The binder covers a stretch of loops and strands, with the edge of a helix, on an ACT domain-containing protein from a Planctomycetales bacterium. This surface mixes acidic side chains with threonines, prolines and exposed backbone.

Target sequence: MKRNLILTFTCPDRPGIVEAVARQVNLFGGNWEESRSARLCGDFAGIARVTVAEETHQALIEALQRIDLPEFSIQVKSTNSLAPLIDGTSTFQLACSGADHEGIVTQIASYLSRCGANLLEMETSIEPAPTTGTPIFTMHCELSLPSGFPREELVARLRELETELDVDLTLDGSAV

Starting minibinder, 65 residues: SRERIRAGLEYSARIFDRAARRGVYPRFSPYREAIEEALRRGDYALAEEALTALEQADYDYVRSR

Structure prediction before any mutation:
């Protein structure tokens, strides 16, 4: 019987963070199934799903919690549940760019939440404008909505957000 | 540089389009006129200066709202 573990870990950025976690998973016969990680401003964060035999999963959890790296932190969530396949959703790519200001992420995320969108992945950055170097906000995100959600309503609201936020929005590569 | 001017022209188109959507294009149209005049004269230093002024004006406007 296999058990799924969700590992969420952070550390000041350094070589060998993933190696330290992966070594413990391997030592206990676990398998690294999927993961996402990022480095921001000198810090590292990762999330991973691993599988391990039921009889060894507690020993692996304890070993992960004993990883001896400075300021390393890990949370482990275990489950023996059968994860259902999520049907009836469509995914969309939303991109945003414009002169940076407070409130862009908040207002976009608030609208997406109200329409029941799941934000699957998101990346934002600040880039210099071509001649001044003033900050340009950029965002790319992948989101999902129920398959029956009306695309025209999403596009219409995104157009309102463009005006309210002074940004350009694209949905699946097309200007809204 | 020529690459900076090209990137600036591409970005300026976004500024003008957003200004039109906001109903404030006349606030920015003098910058378009200055850019076009500089390019017509082949004065790339002046074009870059006009693009810089446009970008700064857009940034200041957006942050003042």

Every structure and binding outcome here comes from computation, not experiment. Each step makes swaps in the binder and is compared with the parent sequence, the best design so far. Swaps are carried forward only when they improve on it.

Would glutamine in place of Arg21 and tryptophan in place of Tyr59 give me a better binder?

Prediction: No, a far worse binder. Arg21, in the binder's first helix, forms salt bridges with the target's Glu162 and Asp168 and hydrogen-bonds to its Val167 backbone. Tyr59, in the third helix, rests against the target's Thr134 and Pro135. Glutamine lacks the charge and tryptophan needs more room. The variant cannot be placed reliably, so its new contacts are unknown.

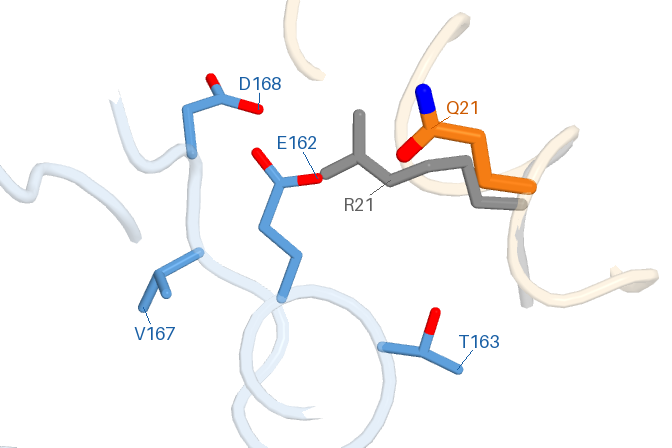
Glutamine in place of Arg21, overlaid on the parent's pose near Glu162 and Asp168, with the old side chain gray, the new one orange and target residues blue. In every panel, a dashed line is a polar contact in that particular model; the discussion ignores those that don't recur across predictions.

How do tyrosine in place of Arg21 and threonine in place of Tyr59 compare with the parent sequence?

Prediction: They probably underperform it by a wide margin. No dependable binding position emerges. Tyrosine cannot supply the positive charge that suits the target's acids, and threonine offers its Pro135 much less surface than a ring. Either loss could be responsible.

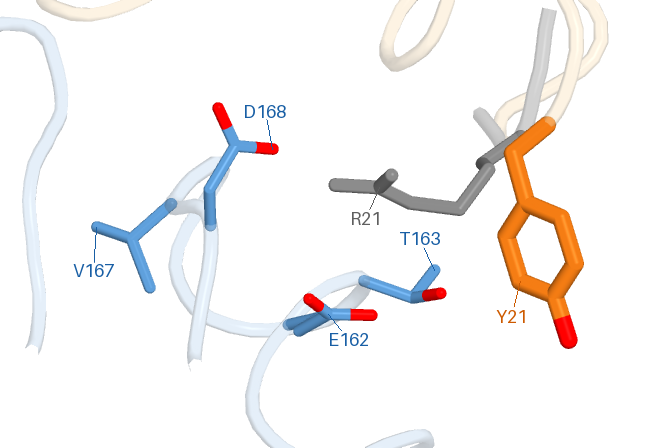
Tyrosine in place of Arg21, overlaid on the parent's pose near the target's Glu162 and Asp168.

Could aspartate in place of Thr52 and glutamine in place of Glu55 give the binder a tighter hold?

Prediction: No, a much looser hold. Both third-helix residues meet a target loop: Thr52 hydrogen-bonds to its Thr131, and Glu55 to the backbone and side chains of its Thr131 and Thr132. Glutamine turns an accepting oxygen into a donor group, while aspartate removes a hydroxyl. Either might upset this network, and the modelled fit becomes uncertain.

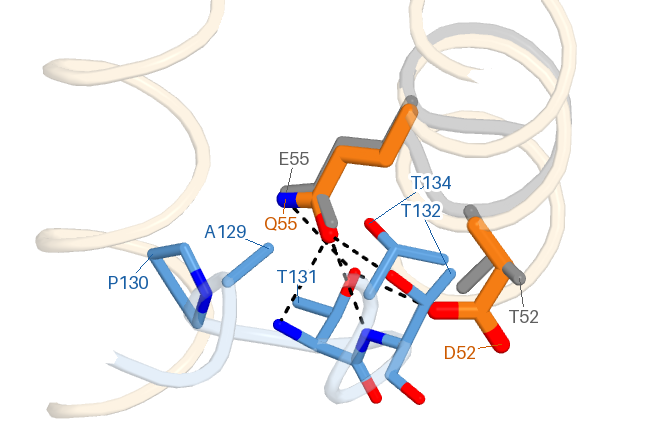
Aspartate in place of Thr52 and glutamine in place of Glu55, beside the target's Thr131 and Thr132.

Would histidine in place of Arg14, with alanine in place of both Arg21 and Arg22, make a better binder?

Prediction: No, a much worse one. In the parent sequence, Arg14 pairs with the target's Asp168, Arg21 with its Glu162 and Asp168, and Arg22 with its Asp166. Short alanines and a mostly neutral histidine plausibly leave these acids short of partners, and the variant finds no settled position.

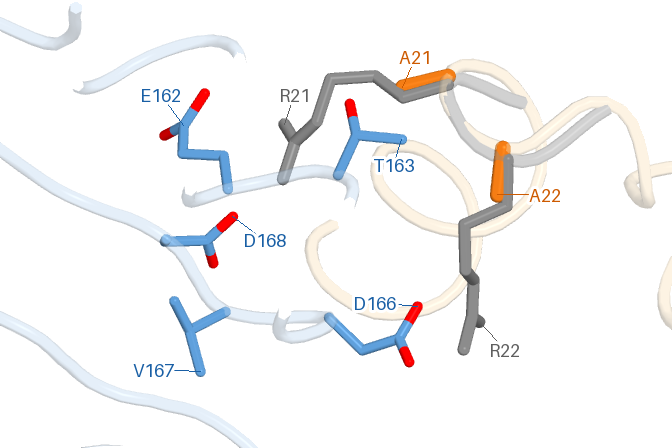
Alanine in place of Arg21 and Arg22, overlaid on the parent's pose near the target's Glu162, Asp166 and Asp168.

How does the binder fare with asparagine in place of Gly8 and glutamine in place of Arg21?

Prediction: It probably falls far below the parent sequence. First-helix Gly8 only grazes the target's Pro130 and Thr131, where a side chain might crowd the loop. The variant's placement is unclear, but losing the charge of Arg21 is a recurring suspect.

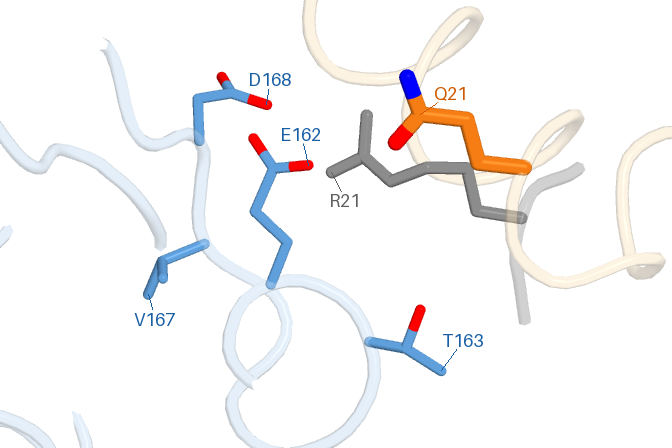
Glutamine in place of Arg21, near the target's Glu162, Val167 and Asp168.

Could glutamate in place of Leu51, glutamine in place of Glu55 and glycine in place of Arg65 tighten the hold?

Prediction: No, it loosens greatly. Leu51 just brushes the target's Thr131, and Arg65, at the binder's tail, forms a salt bridge with its Asp166. Glycine cannot make that bridge, and glutamine again alters the group that bonds to the threonine loop. Without a trustworthy model of the complex, these effects cannot be separated.

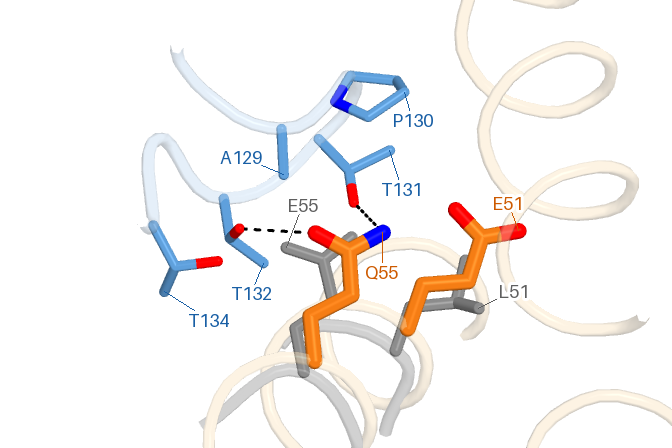
Glutamate in place of Leu51 and glutamine in place of Glu55, near the target's Thr131 and Thr132.

Would I get a better binder with histidine in place of Arg4 and aspartate in place of Glu55?

Prediction: No, a far worse binder. Arg4, early in the first helix, lies against the target's Pro130 and Thr131. Both replacements are shorter, and neither has well-defined contacts. Aspartate keeps the charge of Glu55, so reach may matter there as well.

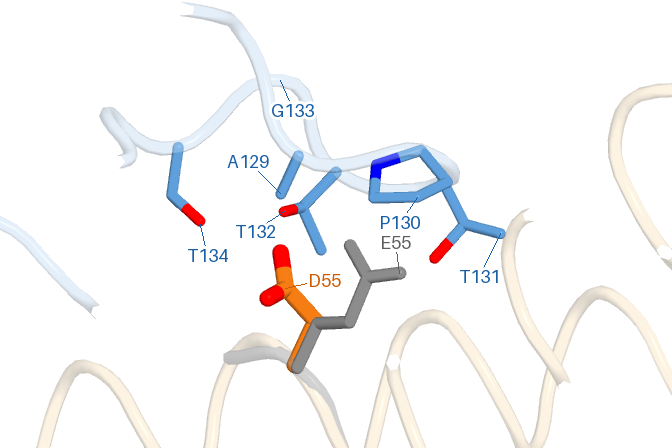
Aspartate in place of Glu55, overlaid on the parent's pose near the target's Thr131 and Thr132.

What is the effect of methionine in place of Arg18, glutamine in place of Glu55 and phenylalanine in place of Val62?

Prediction: The variant probably underperforms the parent sequence badly. Arg18 lies along the target's Asp166 to Asp168, forming a salt bridge with the latter, while Val62 nestles against its Ala99, His101 and Asp166. Methionine drops a charge, phenylalanine adds bulk and Glu55 is lost again. Any of these could explain why no clear binding mode appears.

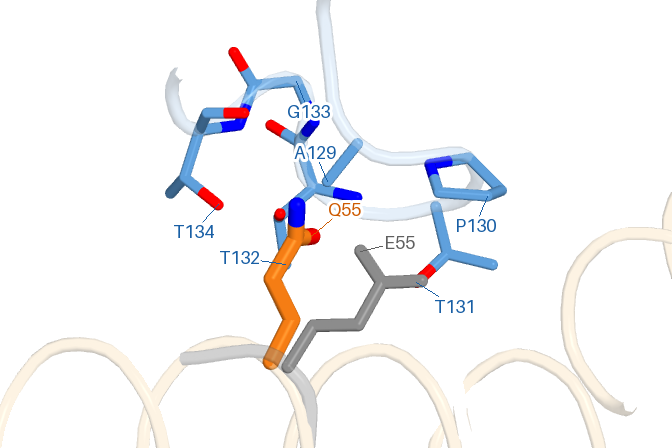
Glutamine in place of Glu55, overlaid on the parent's pose near the target's Ala129, Thr131 and Thr132.

Could glutamate in place of Gln56 and isoleucine in place of Val62 give a tighter hold?

Prediction: No, a far looser hold. Gln56 only skims the target's Thr132 and Thr134, and isoleucine is just one carbon larger than valine, yet the variant has no reliable placement. Crowding or added negative charge may contribute, but the contacts do not explain so large a drop.

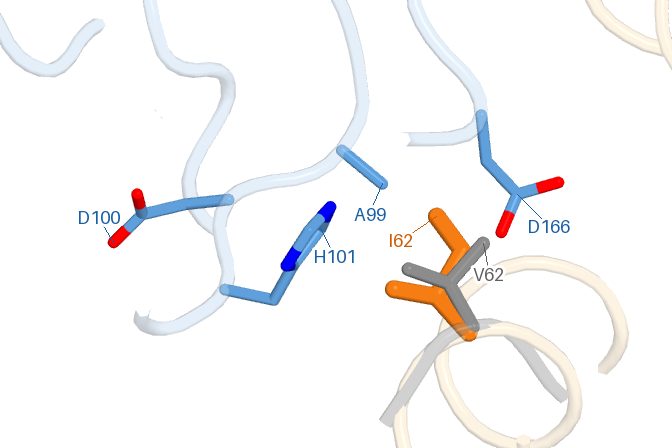
Isoleucine in place of Val62, overlaid on the parent's pose near the target's Ala99, His101 and Asp166.

Would leucine in place of Tyr11, asparagine in place of Asp58 and glutamate in place of Val62 improve the binder?

Prediction: No, it becomes much worse. The ring of Tyr11 covers the target's Pro130 and Ile136, while Asp58 scarcely reaches its Ala99. Leucine offers no flat face, and glutamate would bring an acid near the target's Asp166. These remain guesses, since the complex is poorly defined.

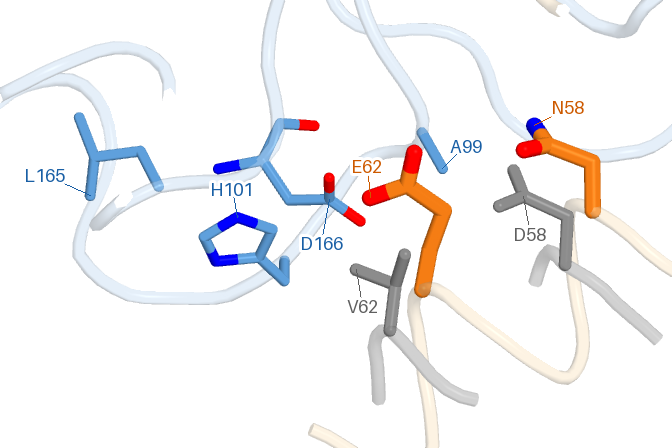
Asparagine in place of Asp58 and glutamate in place of Val62, near the target's Ala99, His101 and Asp166.

How do glutamate in place of Ala20 and asparagine in place of Arg63 measure up against the parent sequence?

Prediction: They probably outperform it. Arg63, late in the third helix, hardly meets the target's Asp100 and His101, whereas Asn63 hydrogen-bonds to the Asp100 backbone and leans on His101. First-helix position 20 has no lasting target contact before or after, and the binder's Arg65 loses its close packing with the target's Asp166. The compact amide is the likelier source of the gain, though it is not tested alone. Both swaps join the parent sequence.

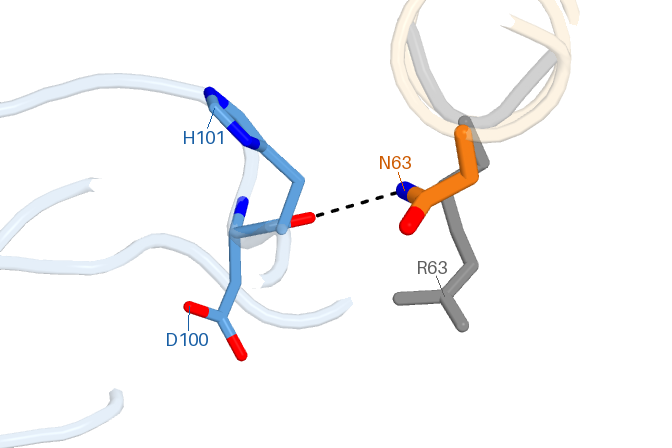
Asparagine in place of Arg63, beside the target's Asp100 and His101.

Could isoleucine in place of Tyr11, phenylalanine in place of Glu55 and threonine in place of Gln56 strengthen the hold?

Prediction: No, the hold weakens sharply. Phenylalanine cannot reproduce the hydrogen bonds of Glu55 to the target's threonines, and isoleucine removes the ring over its Pro130. Those losses seem more serious than changing the peripheral Gln56, though the variant's position is unresolved.

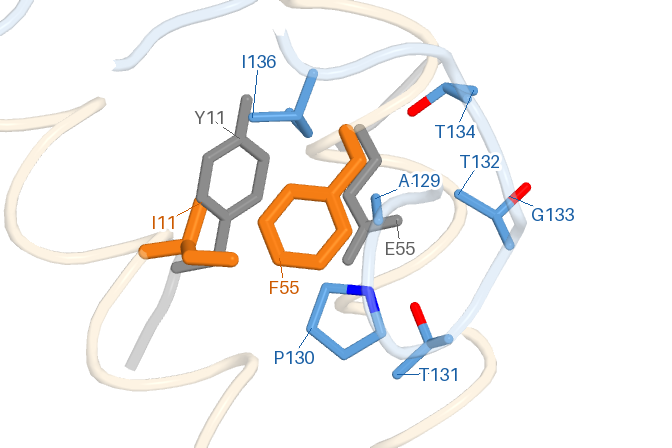
Isoleucine in place of Tyr11 and phenylalanine in place of Glu55, near the target's Pro130, Thr131, Thr132 and Ile136.

Would lysine in place of Tyr11, methionine in place of Arg22 and asparagine in place of Glu48 yield a better binder?

Prediction: No, a far worse one, with no dependable placement. Lysine brings charge to the target's nonpolar Pro130 and Ile136. Arg22 now hydrogen-bonds to the target's Thr163 backbone as well as pairing with its Asp166, and methionine's side chain can do neither. Glu48 has only a glancing contact with the target's Thr131, so it is a weaker suspect.

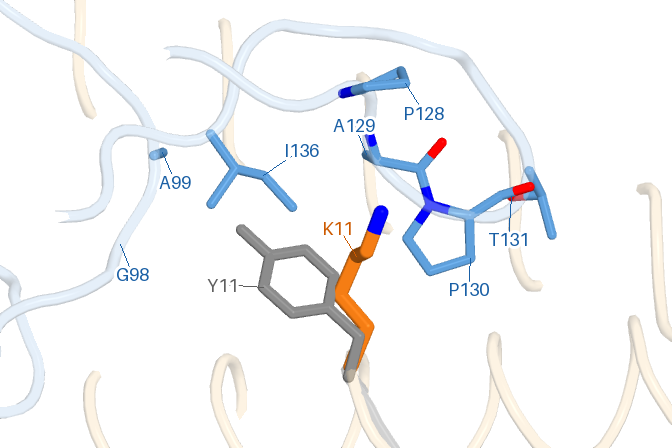
Lysine in place of Tyr11, overlaid on the parent's pose near the target's Pro130 and Ile136.

How does the design do with lysine in place of Arg4, serine in place of Gly8 and aspartate in place of Glu55?

Prediction: It probably trails the parent sequence by a long way. Arg4 and Gly8 both border the target's Pro130, and their replacements are modest changes. The new contacts cannot be established, but the result again fits the idea that aspartate is too short to reach the threonine loop.

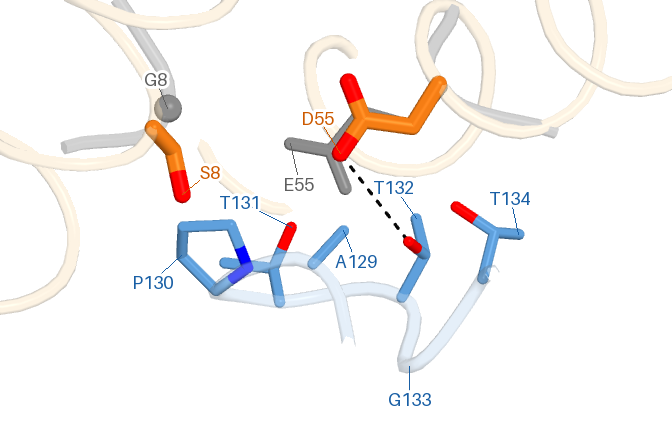
Serine in place of Gly8 and aspartate in place of Glu55, near the target's Pro130, Thr131 and Thr132.

Could aspartate in place of Gln56 and phenylalanine in place of Tyr59 make the hold tighter?

Prediction: No, much looser, and the binding mode is uncertain. Phenylalanine keeps the ring that meets the target's Thr134 and Pro135, dropping only a hydroxyl with no identified hydrogen bond to the target. Aspartate adds charge beside the binder's Glu55 and may suit a helix less well. The contacts leave this result unexplained.

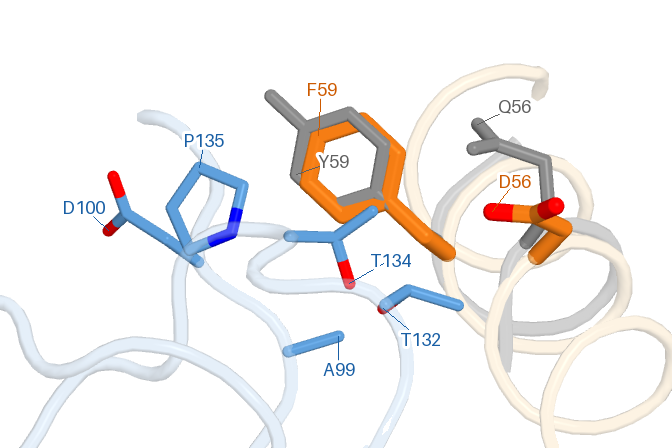
Aspartate in place of Gln56 and phenylalanine in place of Tyr59, near the target's Thr132, Thr134 and Pro135.

Would tyrosine in place of Arg14 and serine in place of Thr52 give me a better binder?

Prediction: No, a much worse binder. Ser52 keeps a backbone hydrogen bond to the target's Thr131, touches both loop threonines and bonds to Thr132. Tyr14, however, makes no consistent target contact, and the salt bridge from Arg14 to the target's Asp168 is gone. That loss is the more plausible cause.

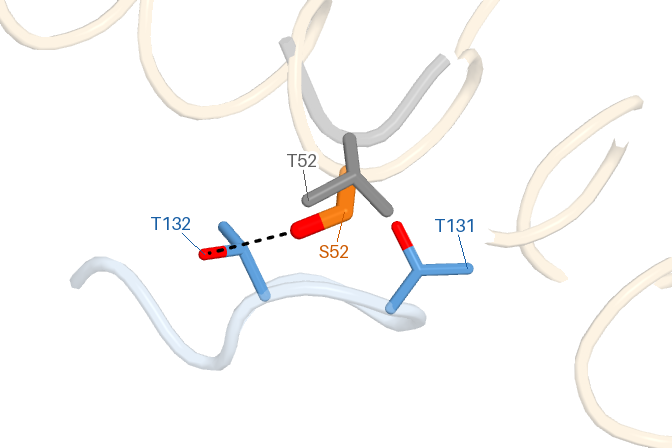
Serine in place of Thr52, beside the target's Thr131 and Thr132.

How do glutamate in place of Arg18 and isoleucine in place of Leu51 compare with the parent sequence?

Prediction: They probably do far worse. Arg18 pairs with the target's Asp168 and now hydrogen-bonds to its Asp166 backbone, so glutamate would likely trade attraction for repulsion. Isoleucine reshapes the contact that Leu51 now makes with the target's Thr131. The variant cannot be positioned reliably enough to settle the cause.

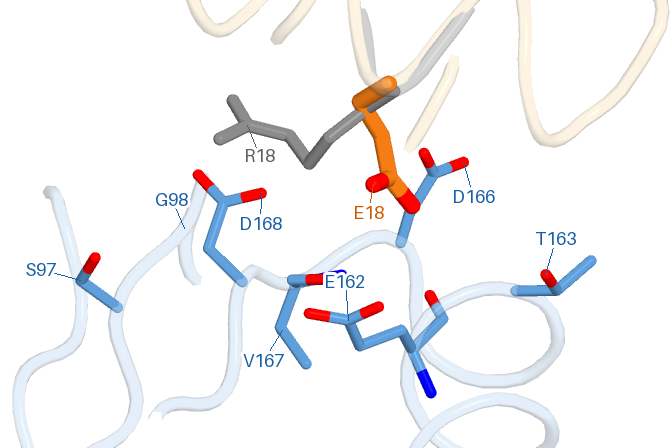
Glutamate in place of Arg18, overlaid on the parent's pose near the target's Asp166 and Asp168.

Could valine in place of Ala47, phenylalanine in place of Glu48 and serine in place of Thr52 give a tighter hold?

Prediction: Yes, a tighter hold. Phe48 settles against the target's Thr131, which Glu48 only brushed. Ser52 preserves the hydrogen bonds to that threonine, though it no longer lies against Thr132, and position 47 still has no regular target contact. The binder's Arg4 also gains a hydrogen bond to the target's Pro130 backbone. Fuller coverage of the loop may explain the gain, but no swap is isolated. Serine's presence here also supports blaming the previous serine variant's drop on losing Arg14. All three swaps are kept.

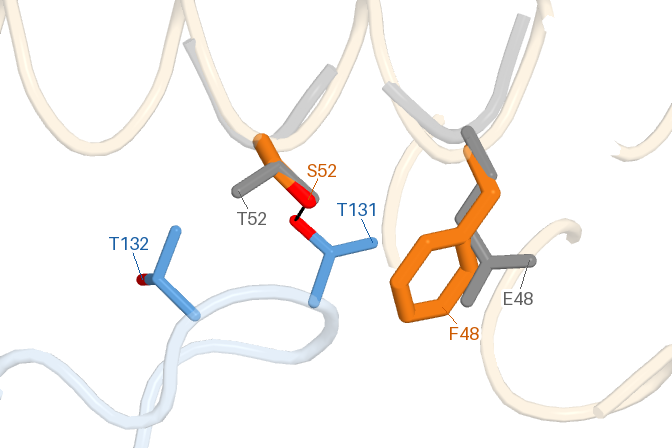
Phenylalanine in place of Glu48 and serine in place of Thr52, beside the target's Thr131 and Thr132.

The best design overall carries Glu20, Val47, Phe48, Ser52 and Asn63. It is predicted to bind far better than the start, with a confidently modelled interface.

Final sequence: SRERIRAGLEYSARIFDRAERRGVYPRFSPYREAIEEALRRGDYALVFEALSALEQADYDYVNSR

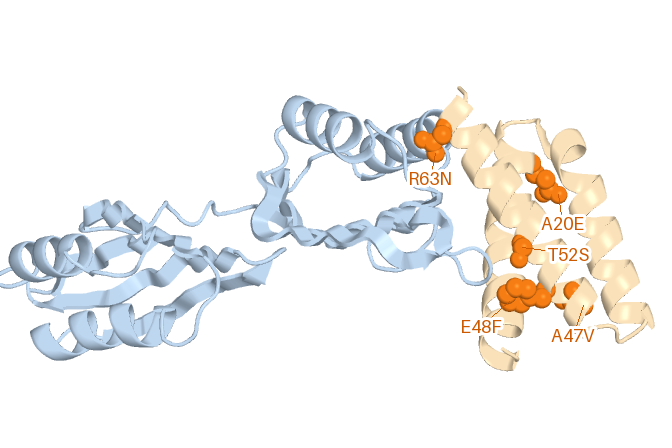
The final complex, with the target pale blue, the binder pale orange and side chains that differ from the start as orange spheres.

What does this target want from a binder?

The predictions favor long, positive side chains facing its Glu162, Asp166 and Asp168, supplied by the binder's Arg14, Arg18, Arg21 and Arg22, with Arg65 alongside. Around the target's Pro130 to Thr132, they favor glutamate at binder position 55, a small hydroxyl at 52, arginine at 4 and nonpolar cover at 48 and 51. The binder's Tyr11 and Tyr59 cover the target's prolines, while compact Val62 and the amide of Asn63 suit its Ala99 to His101 loop.

The same predictions argue against neutralizing or reversing the first helix's interface arginines, shortening or neutralizing Glu55, replacing either tyrosine or altering Val62. Since every step combines swaps, these preferences are inferences about individual positions.